# Substitutions in a minibinder for a Strongyloidea long-chain-fatty-acid–CoA ligase

Target, long-chain-fatty-acid–CoA ligase from Strongyloidea (possibly a single domain): MSYREVEAKVSVVAAGLKDLATGDEPKVVIFAETRAHWLITALACFRANIPIVTVYATLGEDAIAHAIDETGSSILVTSSELLVKVVNLGKRCASLHTLVYFPKVDKAAPEPDLTQFQYVYIT

Starting minibinder: MHVIVFLGNLRMTFNFEPVPEGLDATVPFRFRRDGEDFVGILRYRNGDLEAERDFERLSPSEKRRVLRVFREQMRRWDRAFRFLRQ

Predicted starting complex, target first:
Amino acid sequence: MSYREVEAKVSVVAAGLKDLATGDEPKVVIFAETRAHWLITALACFRANIPIVTVYATLGEDAIAHAIDETGSSILVTSSELLVKVVNLGKRCASLHTLVYFPKVDKAAPEPDLTQFQYVYIT
Amino acid sequence: MHVIVFLGNLRMTFNFEPVPEGLDATVPFRFRRDGEDFVGILRYRNGDLEAERDFERLSPSEKRRVLRVFREQMRRWDRAFRFLRQ
């Protein structure tokens, strides 16, 4: 992927995140292993002037919940592969209500029940 | 622009400043041990790292953990910023 392609995607994602980032101090939690999508998300947050909260992808649900609760983050960005690890966070974390995710492939694994979230799918 | 990083009892807030040859940062941190908060600051400028406040009160193993996370994150974000400057 060229830097020009990354820049174009960053611009689109930044606009979307600006629309989703409501409230007093919006923050985006990134929980993803995919380097390209992780990078695009991170750069989009920089462009939108939205603070990033990062959690190592190998950490468990408790560590993710702690980060969300301490920061009051409302938006979680993740990959389709990691959706199963975050599906229960909506019940655990009062501030978290928006999920943004990237499909891995056209035939992604079945998605878990996401009805607790306002969710956004990014192609 | 800043990034908040969590690893167990450690919270680090990276305030990045891109410069022509790389990435500077001011990084306040909080390390919690036995209900007590140790609050310090790492300053990285022109390749030099300085530590202030409660960093010196951390144990050797705690210092190594703070510095390991710091180095991993600086390397990661330096690559990210460099990619955009292409």

All structures and effects on binding described here come from computation rather than experiment.

## Design 1: R76L

R76L leaves predicted binding essentially unchanged. In the binder's helix, Arg76 lies against target Trp38; leucine keeps that contact and also reaches target Thr34, suggesting that a positive charge is dispensable here. The starting sequence remains the incumbent, the best design so far and the basis for the next.

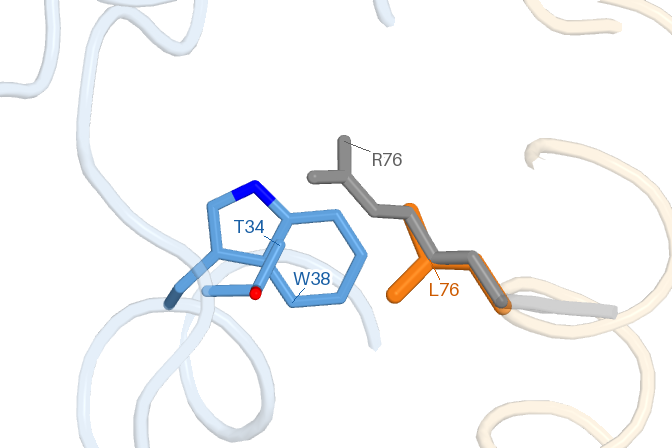
R76L beside target Thr34 and Trp38, with the old side chain in gray, the new in orange and target residues in blue. In every panel, a dashed line is a polar contact in that particular model; the text follows the consensus of the predictions, so the two can differ.

## Design 2: I4V/R30L/Q86N

I4V/R30L/Q86N is predicted to weaken binding greatly and is discarded. In the binder's first strand, the shorter Val4 keeps the backbone hydrogen bonds to target Ile52 and Thr54 but loses isoleucine's packing against target Lys27 and Val53. Leu30 cannot replace the salt bridge from binder Arg30 to target Glu70. These losses probably outweigh a new backbone hydrogen bond between the binder's terminal Asn86 and target Tyr3.

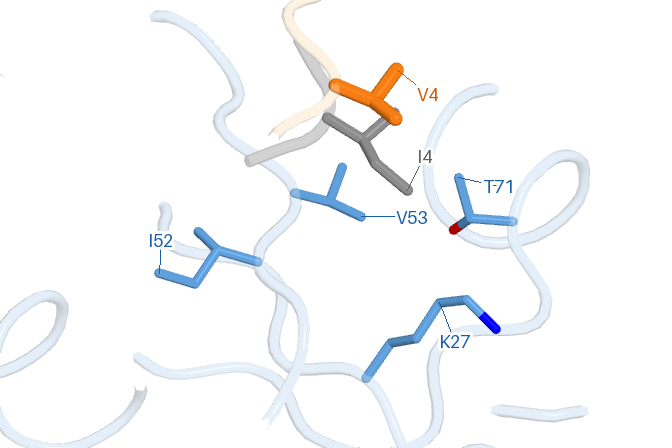
I4V with target Lys27, Ile52, Val53 and Thr71.

## Design 3: I4M/A80S/F83M

I4M/A80S/F83M is expected to reduce affinity, so the incumbent stands. Binder Met4 retains target Val53 and trades Lys27 for Thr71. In the binder's helix, Ser80 only grazes the target, as alanine did, while Met83 meets target Leu39 instead of Tyr3 and Val6. Binder Phe6 also loses target His66. Flexible methionines may fit less snugly, although no substitution is isolated.

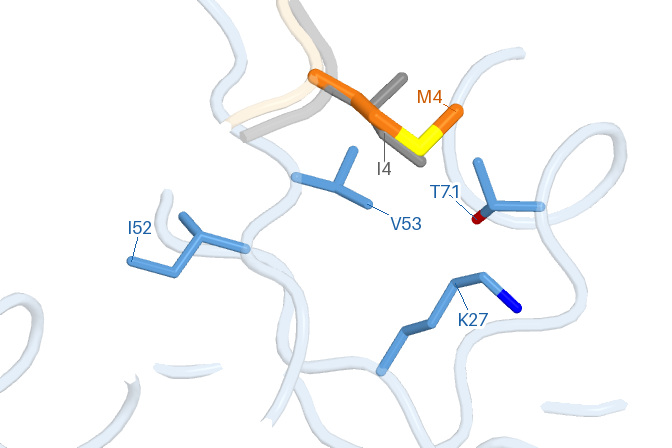
I4M with target Lys27, Ile52, Val53 and Thr71.

## Design 4: V3L/F6Q/R11K

V3L/F6Q/R11K sharply reduces predicted binding and is dropped. No reliable complex emerges, so only the old contacts offer clues. Binder Val3 rests on target Phe46 and Ile52; Phe6 lies between target Val53 and the helix bearing His66, Ala67, Glu70 and Thr71; and Arg11 pairs with Glu70. Replacing that well-surrounded ring with polar glutamine is one plausible cause.

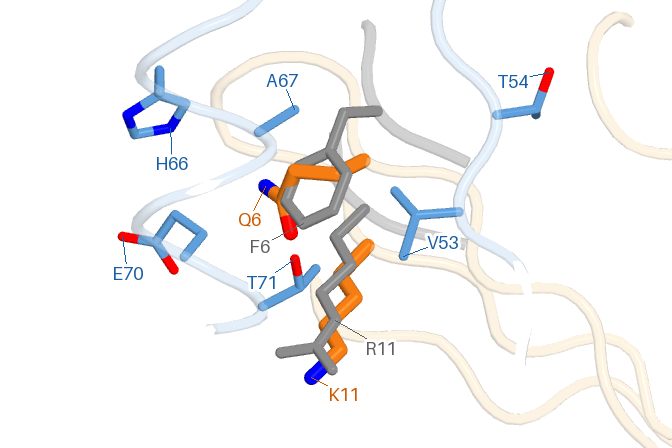
F6Q and R11K with target Val53, Thr54, His66, Ala67, Glu70 and Thr71.

## Design 5: F6A/R30Y/R76G

F6A/R30Y/R76G is predicted to diminish binding severely, with no dependable placement of the binder. Ala6 lacks the ring that fills the site beside target Val53, Tyr30 has no charge to offer target Glu70, and Gly76 removes the side chain against target Trp38 and may loosen the binder's helix. The incumbent is retained.

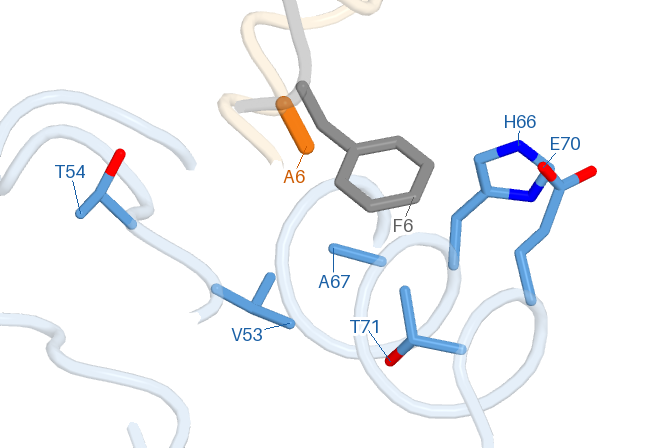
F6A with target Val53, Thr54, His66, Ala67, Glu70 and Thr71.

## Design 6: H2Y

H2Y is predicted to strengthen binding and becomes the incumbent. Like histidine, binder Tyr2 touches target Pro51 and makes a backbone hydrogen bond to Ile52, but it also reaches Lys27. Neighboring binder Met1 gains target Pro51 and Ile52, suggesting that the larger ring helps seat this end of the strand.

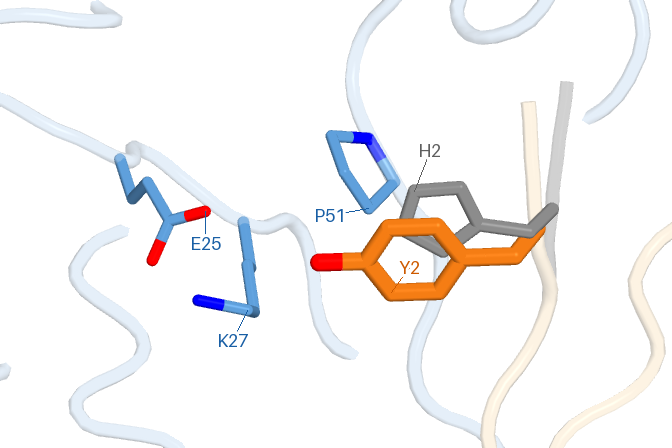
H2Y with target Glu25, Lys27 and Pro51.

## Design 7: I4A/E72R/F81M

With I4A/E72R/F81M, predicted binding is greatly reduced and the incumbent stays. The binder's position is too uncertain to assign new contacts. The substitutions shorten the side chain against target Val53, reverse the charge of binder Glu72, which hydrogen-bonds to target Tyr56, and remove the ring of binder Phe81 from target Phe46. Any of these could contribute.

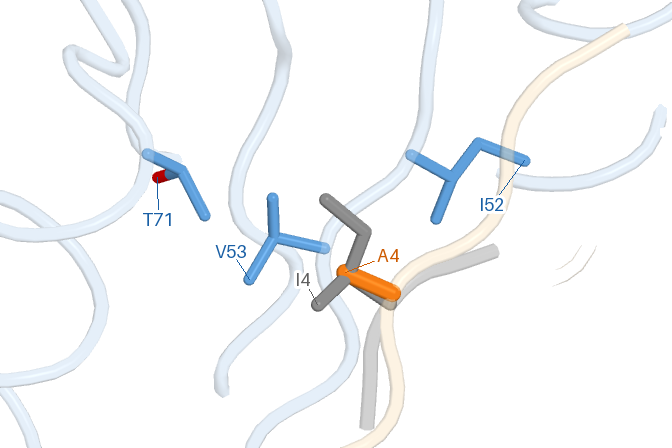
I4A with target Ile52, Val53 and Thr71.

## Design 8: I4N/F6E/W77Y

I4N/F6E/W77Y is expected to reduce affinity drastically and is rejected, again without a credible bound structure. Polar groups replace the binder's hydrophobic side chains at target Val53, and Glu6 could be repelled by target Glu70. Tyrosine also offers less surface than binder Trp77, which spans target Trp38, Ala42, Phe46 and Ile52.

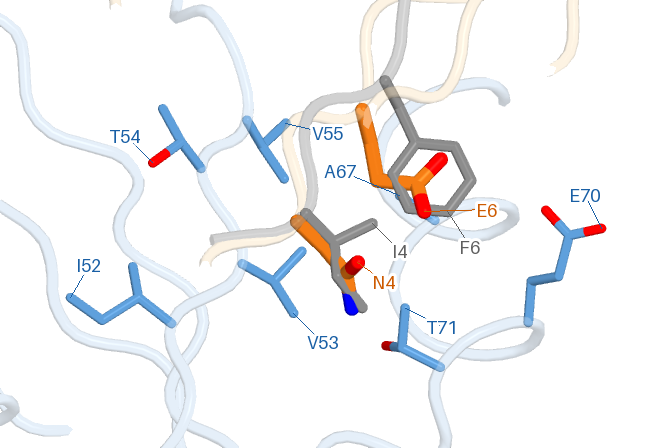
F6E and I4N with target Ile52, Val53, Thr54, Val55, Ala67, Glu70 and Thr71.

## Design 9: L7E

L7E is predicted to boost binding and joins H2Y in the incumbent. Binder Glu7 lies against target Tyr56, as leucine did. Around it, binder Phe6 gains target Val55 and a backbone hydrogen bond to Tyr56, and binder Val69 also meets Tyr56. The extended strand pairing may explain the gain, despite lost contacts from binder Tyr2, Arg76 and Gln86 to target Lys27, Thr34 and Tyr3, respectively.

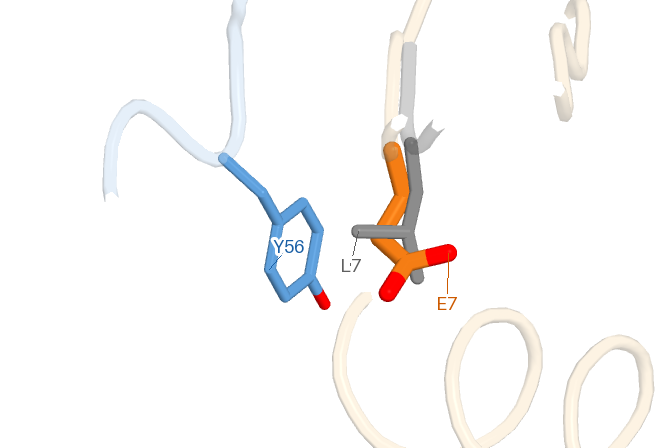
L7E beside target Tyr56.

## Design 10: A51P

A51P has no appreciable effect on predicted binding and is not adopted. Neither residue steadily touches the target from this position in the binder's fifth strand, which may be why proline's constrained backbone is tolerated.

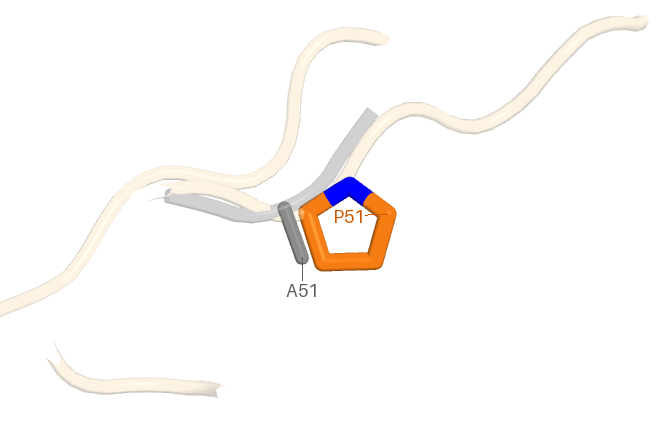
A51P, with no target residue near enough to show.

## Design 11: D78E

After D78E, predicted binding is about the same, and the incumbent is kept. The substitution lengthens an acidic side chain in the binder's helix that has no lasting target contact in either form. Binder Gln86 regains target Tyr3 without evident benefit.

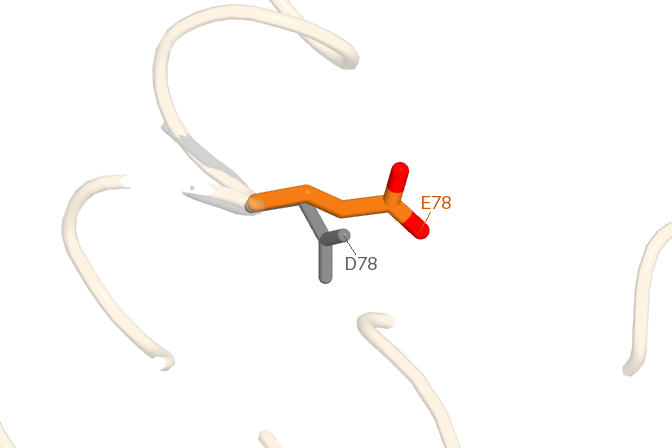
D78E, with no target residue within drawing range.

## Design 12: R68I

R68I is expected to leave affinity much as it was and is not carried forward. Arg68, in the binder's helix, only brushes target Tyr56, so little is lost when isoleucine makes no steady contact. Binder Tyr2 returns to target Lys27.

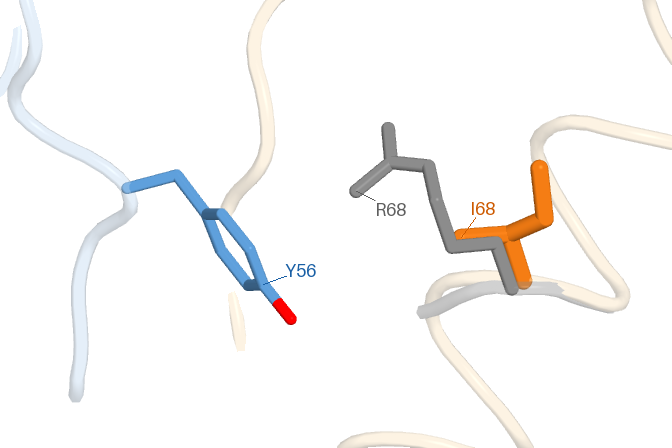
R68I near target Tyr56.

## Design 13: T13D/E36R/R79T

T13D/E36R/R79T is expected to enhance affinity, and all three enter the incumbent. None of the new residues, in the binder's second strand, fourth strand and helix respectively, steadily contacts the target. However, binder Arg79 sits close to target Arg35, so neutral threonine may relieve repulsion. Binder Arg76 regains its hydrogen bond to target Thr34, while Arg11 loses its packing against target Glu70 but keeps the salt bridge. The gain cannot be assigned to one substitution.

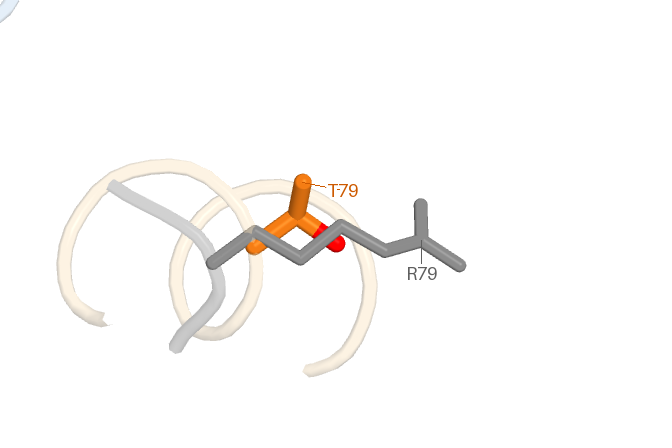
R79T, with no target residue close enough to appear.

## Design 14: V5A/R30V/E72V

Predicted binding falls steeply with V5A/R30V/E72V, which is set aside. Binder Ala5 no longer reaches target Tyr56, Val72 cannot hydrogen-bond to it, and Val30 forfeits the salt bridge to target Glu70. Binder Phe6 and Val69 also lose the contacts that appeared with L7E, suggesting a general loosening around the tyrosine.

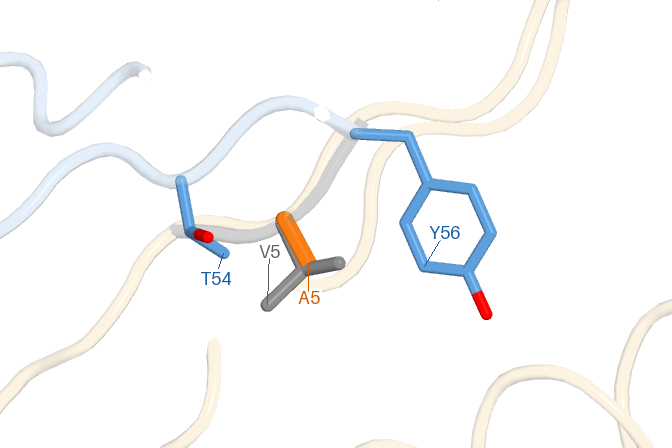
V5A with target Thr54 and Tyr56.

## Design 15: E7I

E7I is predicted to weaken binding, so glutamate stays. Binder Ile7 still touches target Tyr56, but Val5 loses that residue, and Phe6 loses both target Val55 and its backbone hydrogen bond to Tyr56. Since glutamate outperforms leucine and isoleucine alike, position 7 seems to matter through the placement of its neighbors more than through hydrophobic contact.

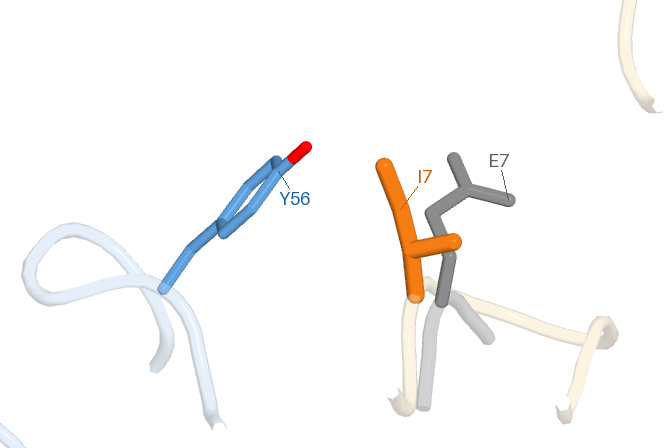
E7I beside target Tyr56.

## Design 16: R30H/V69F/W77Y

R30H/V69F/W77Y is predicted to diminish binding substantially and is not retained. Binder Tyr77 keeps target Trp38 and Phe46 but misses Ala42 and Ile52, consistent with a ring too small for the site. His30 does not maintain the salt bridge to target Glu70, while Phe69 meets target Tyr56 as valine did. Binder Phe6 and Arg76 also lose target Val55 and Thr34, respectively.

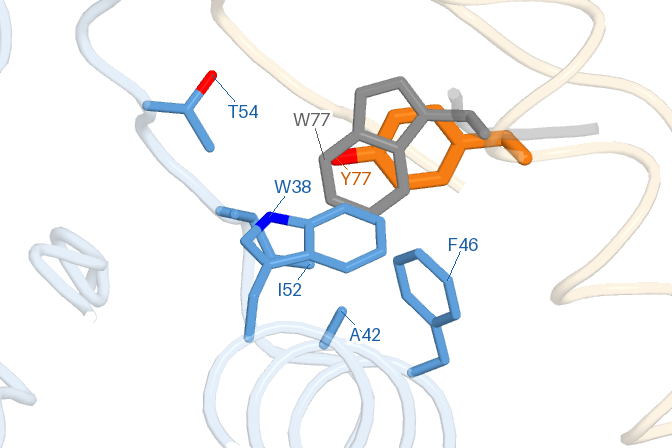
W77Y with target Trp38, Ala42, Phe46, Ile52 and Thr54.

## Design 17: I4Q

I4Q alone is expected to reduce affinity greatly, leaving the incumbent in place. Binder Gln4 preserves the backbone hydrogen bonds to target Ile52 and Thr54 but loses isoleucine's packing against Lys27, Val53 and Thr71. Strand pairing therefore appears insufficient without a well-fitting hydrophobic side chain, in keeping with the earlier designs that alter this position.

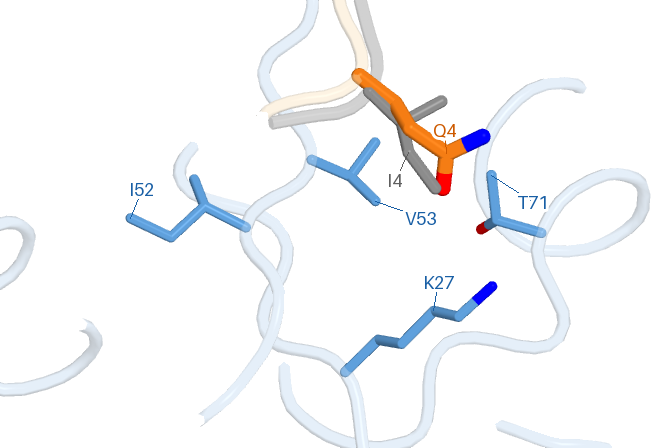
I4Q with target Lys27, Ile52, Val53 and Thr71.

## Design 18: M1N/V5N/R30N

For M1N/V5N/R30N, predicted binding is much reduced, and the design is discarded. Binder Asn1 scarcely reaches target Phe46, Asn5 exchanges packing against target Tyr56 for a hydrogen bond to Thr54, and Asn30 loses the salt bridge to target Glu70. Binder Glu7 gains a hydrogen bond to Tyr56, but Phe6 and Val69 lose their hold on that region. The new polar contacts apparently do not compensate.

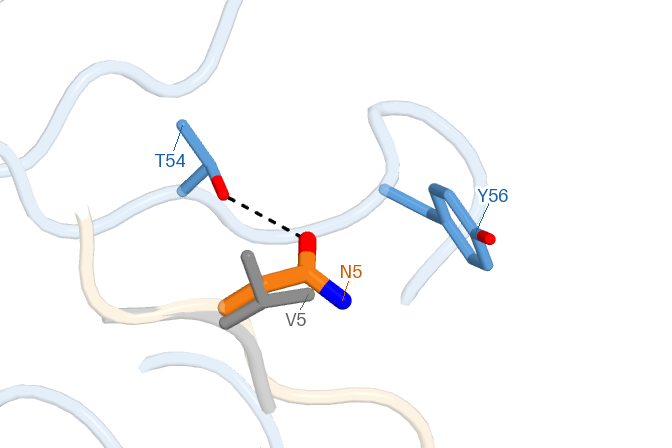
V5N with target Thr54 and Tyr56.

## Final sequence and interface preferences

The best overall is design 13, carrying H2Y/L7E/T13D/E36R/R79T, with a confidently modelled interface and far stronger predicted binding than the start: MYVIVFEGNLRMDFNFEPVPEGLDATVPFRFRRDGRDFVGILRYRNGDLEAERDFERLSPSEKRRVLRVFREQMRRWDTAFRFLRQ

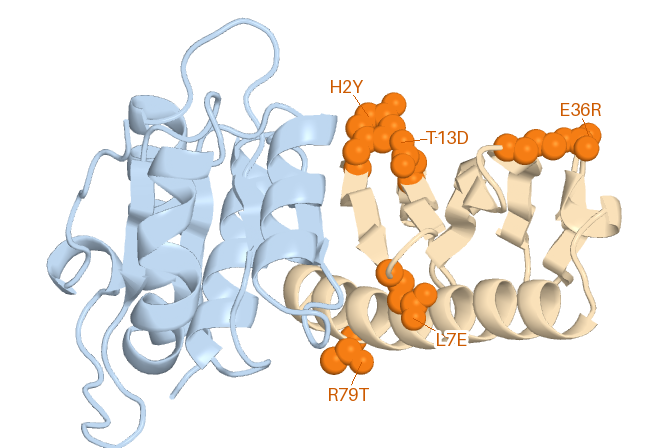
The final complex, with the target in pale blue, the binder in pale orange and side chains that differ from the start as orange spheres.

The predictions favor a binder whose first strand pairs with target Ile52, Thr54 and Tyr56. Along that strand they prefer tyrosine at position 2 beside target Pro51, isoleucine at 4 against target Val53, and glutamate at 7 beside target Tyr56, each supported by a single substitution.

Other preferences are less certain because they rest on contacts and combined substitutions. These are hydrophobic side chains at binder positions 1, 3 and 5, phenylalanine at 6, and arginines at 11 and 30 facing target Glu70. In the binder's helix, they are a hydrogen-bonding Glu72 for target Tyr56, and the large rings of Trp77, Phe81 and Phe83 over the hydrophobic surface around target Trp38, Leu43 and Phe46. Binder positions 51, 68, 76 and 78 tolerate the changes tried.

The predictions argue against smaller or polar replacements for the hydrophobic anchors, leucine or isoleucine at binder position 7, loss of the salt bridge from binder Arg30 and, more tentatively, a positive charge at binder position 79 near target Arg35.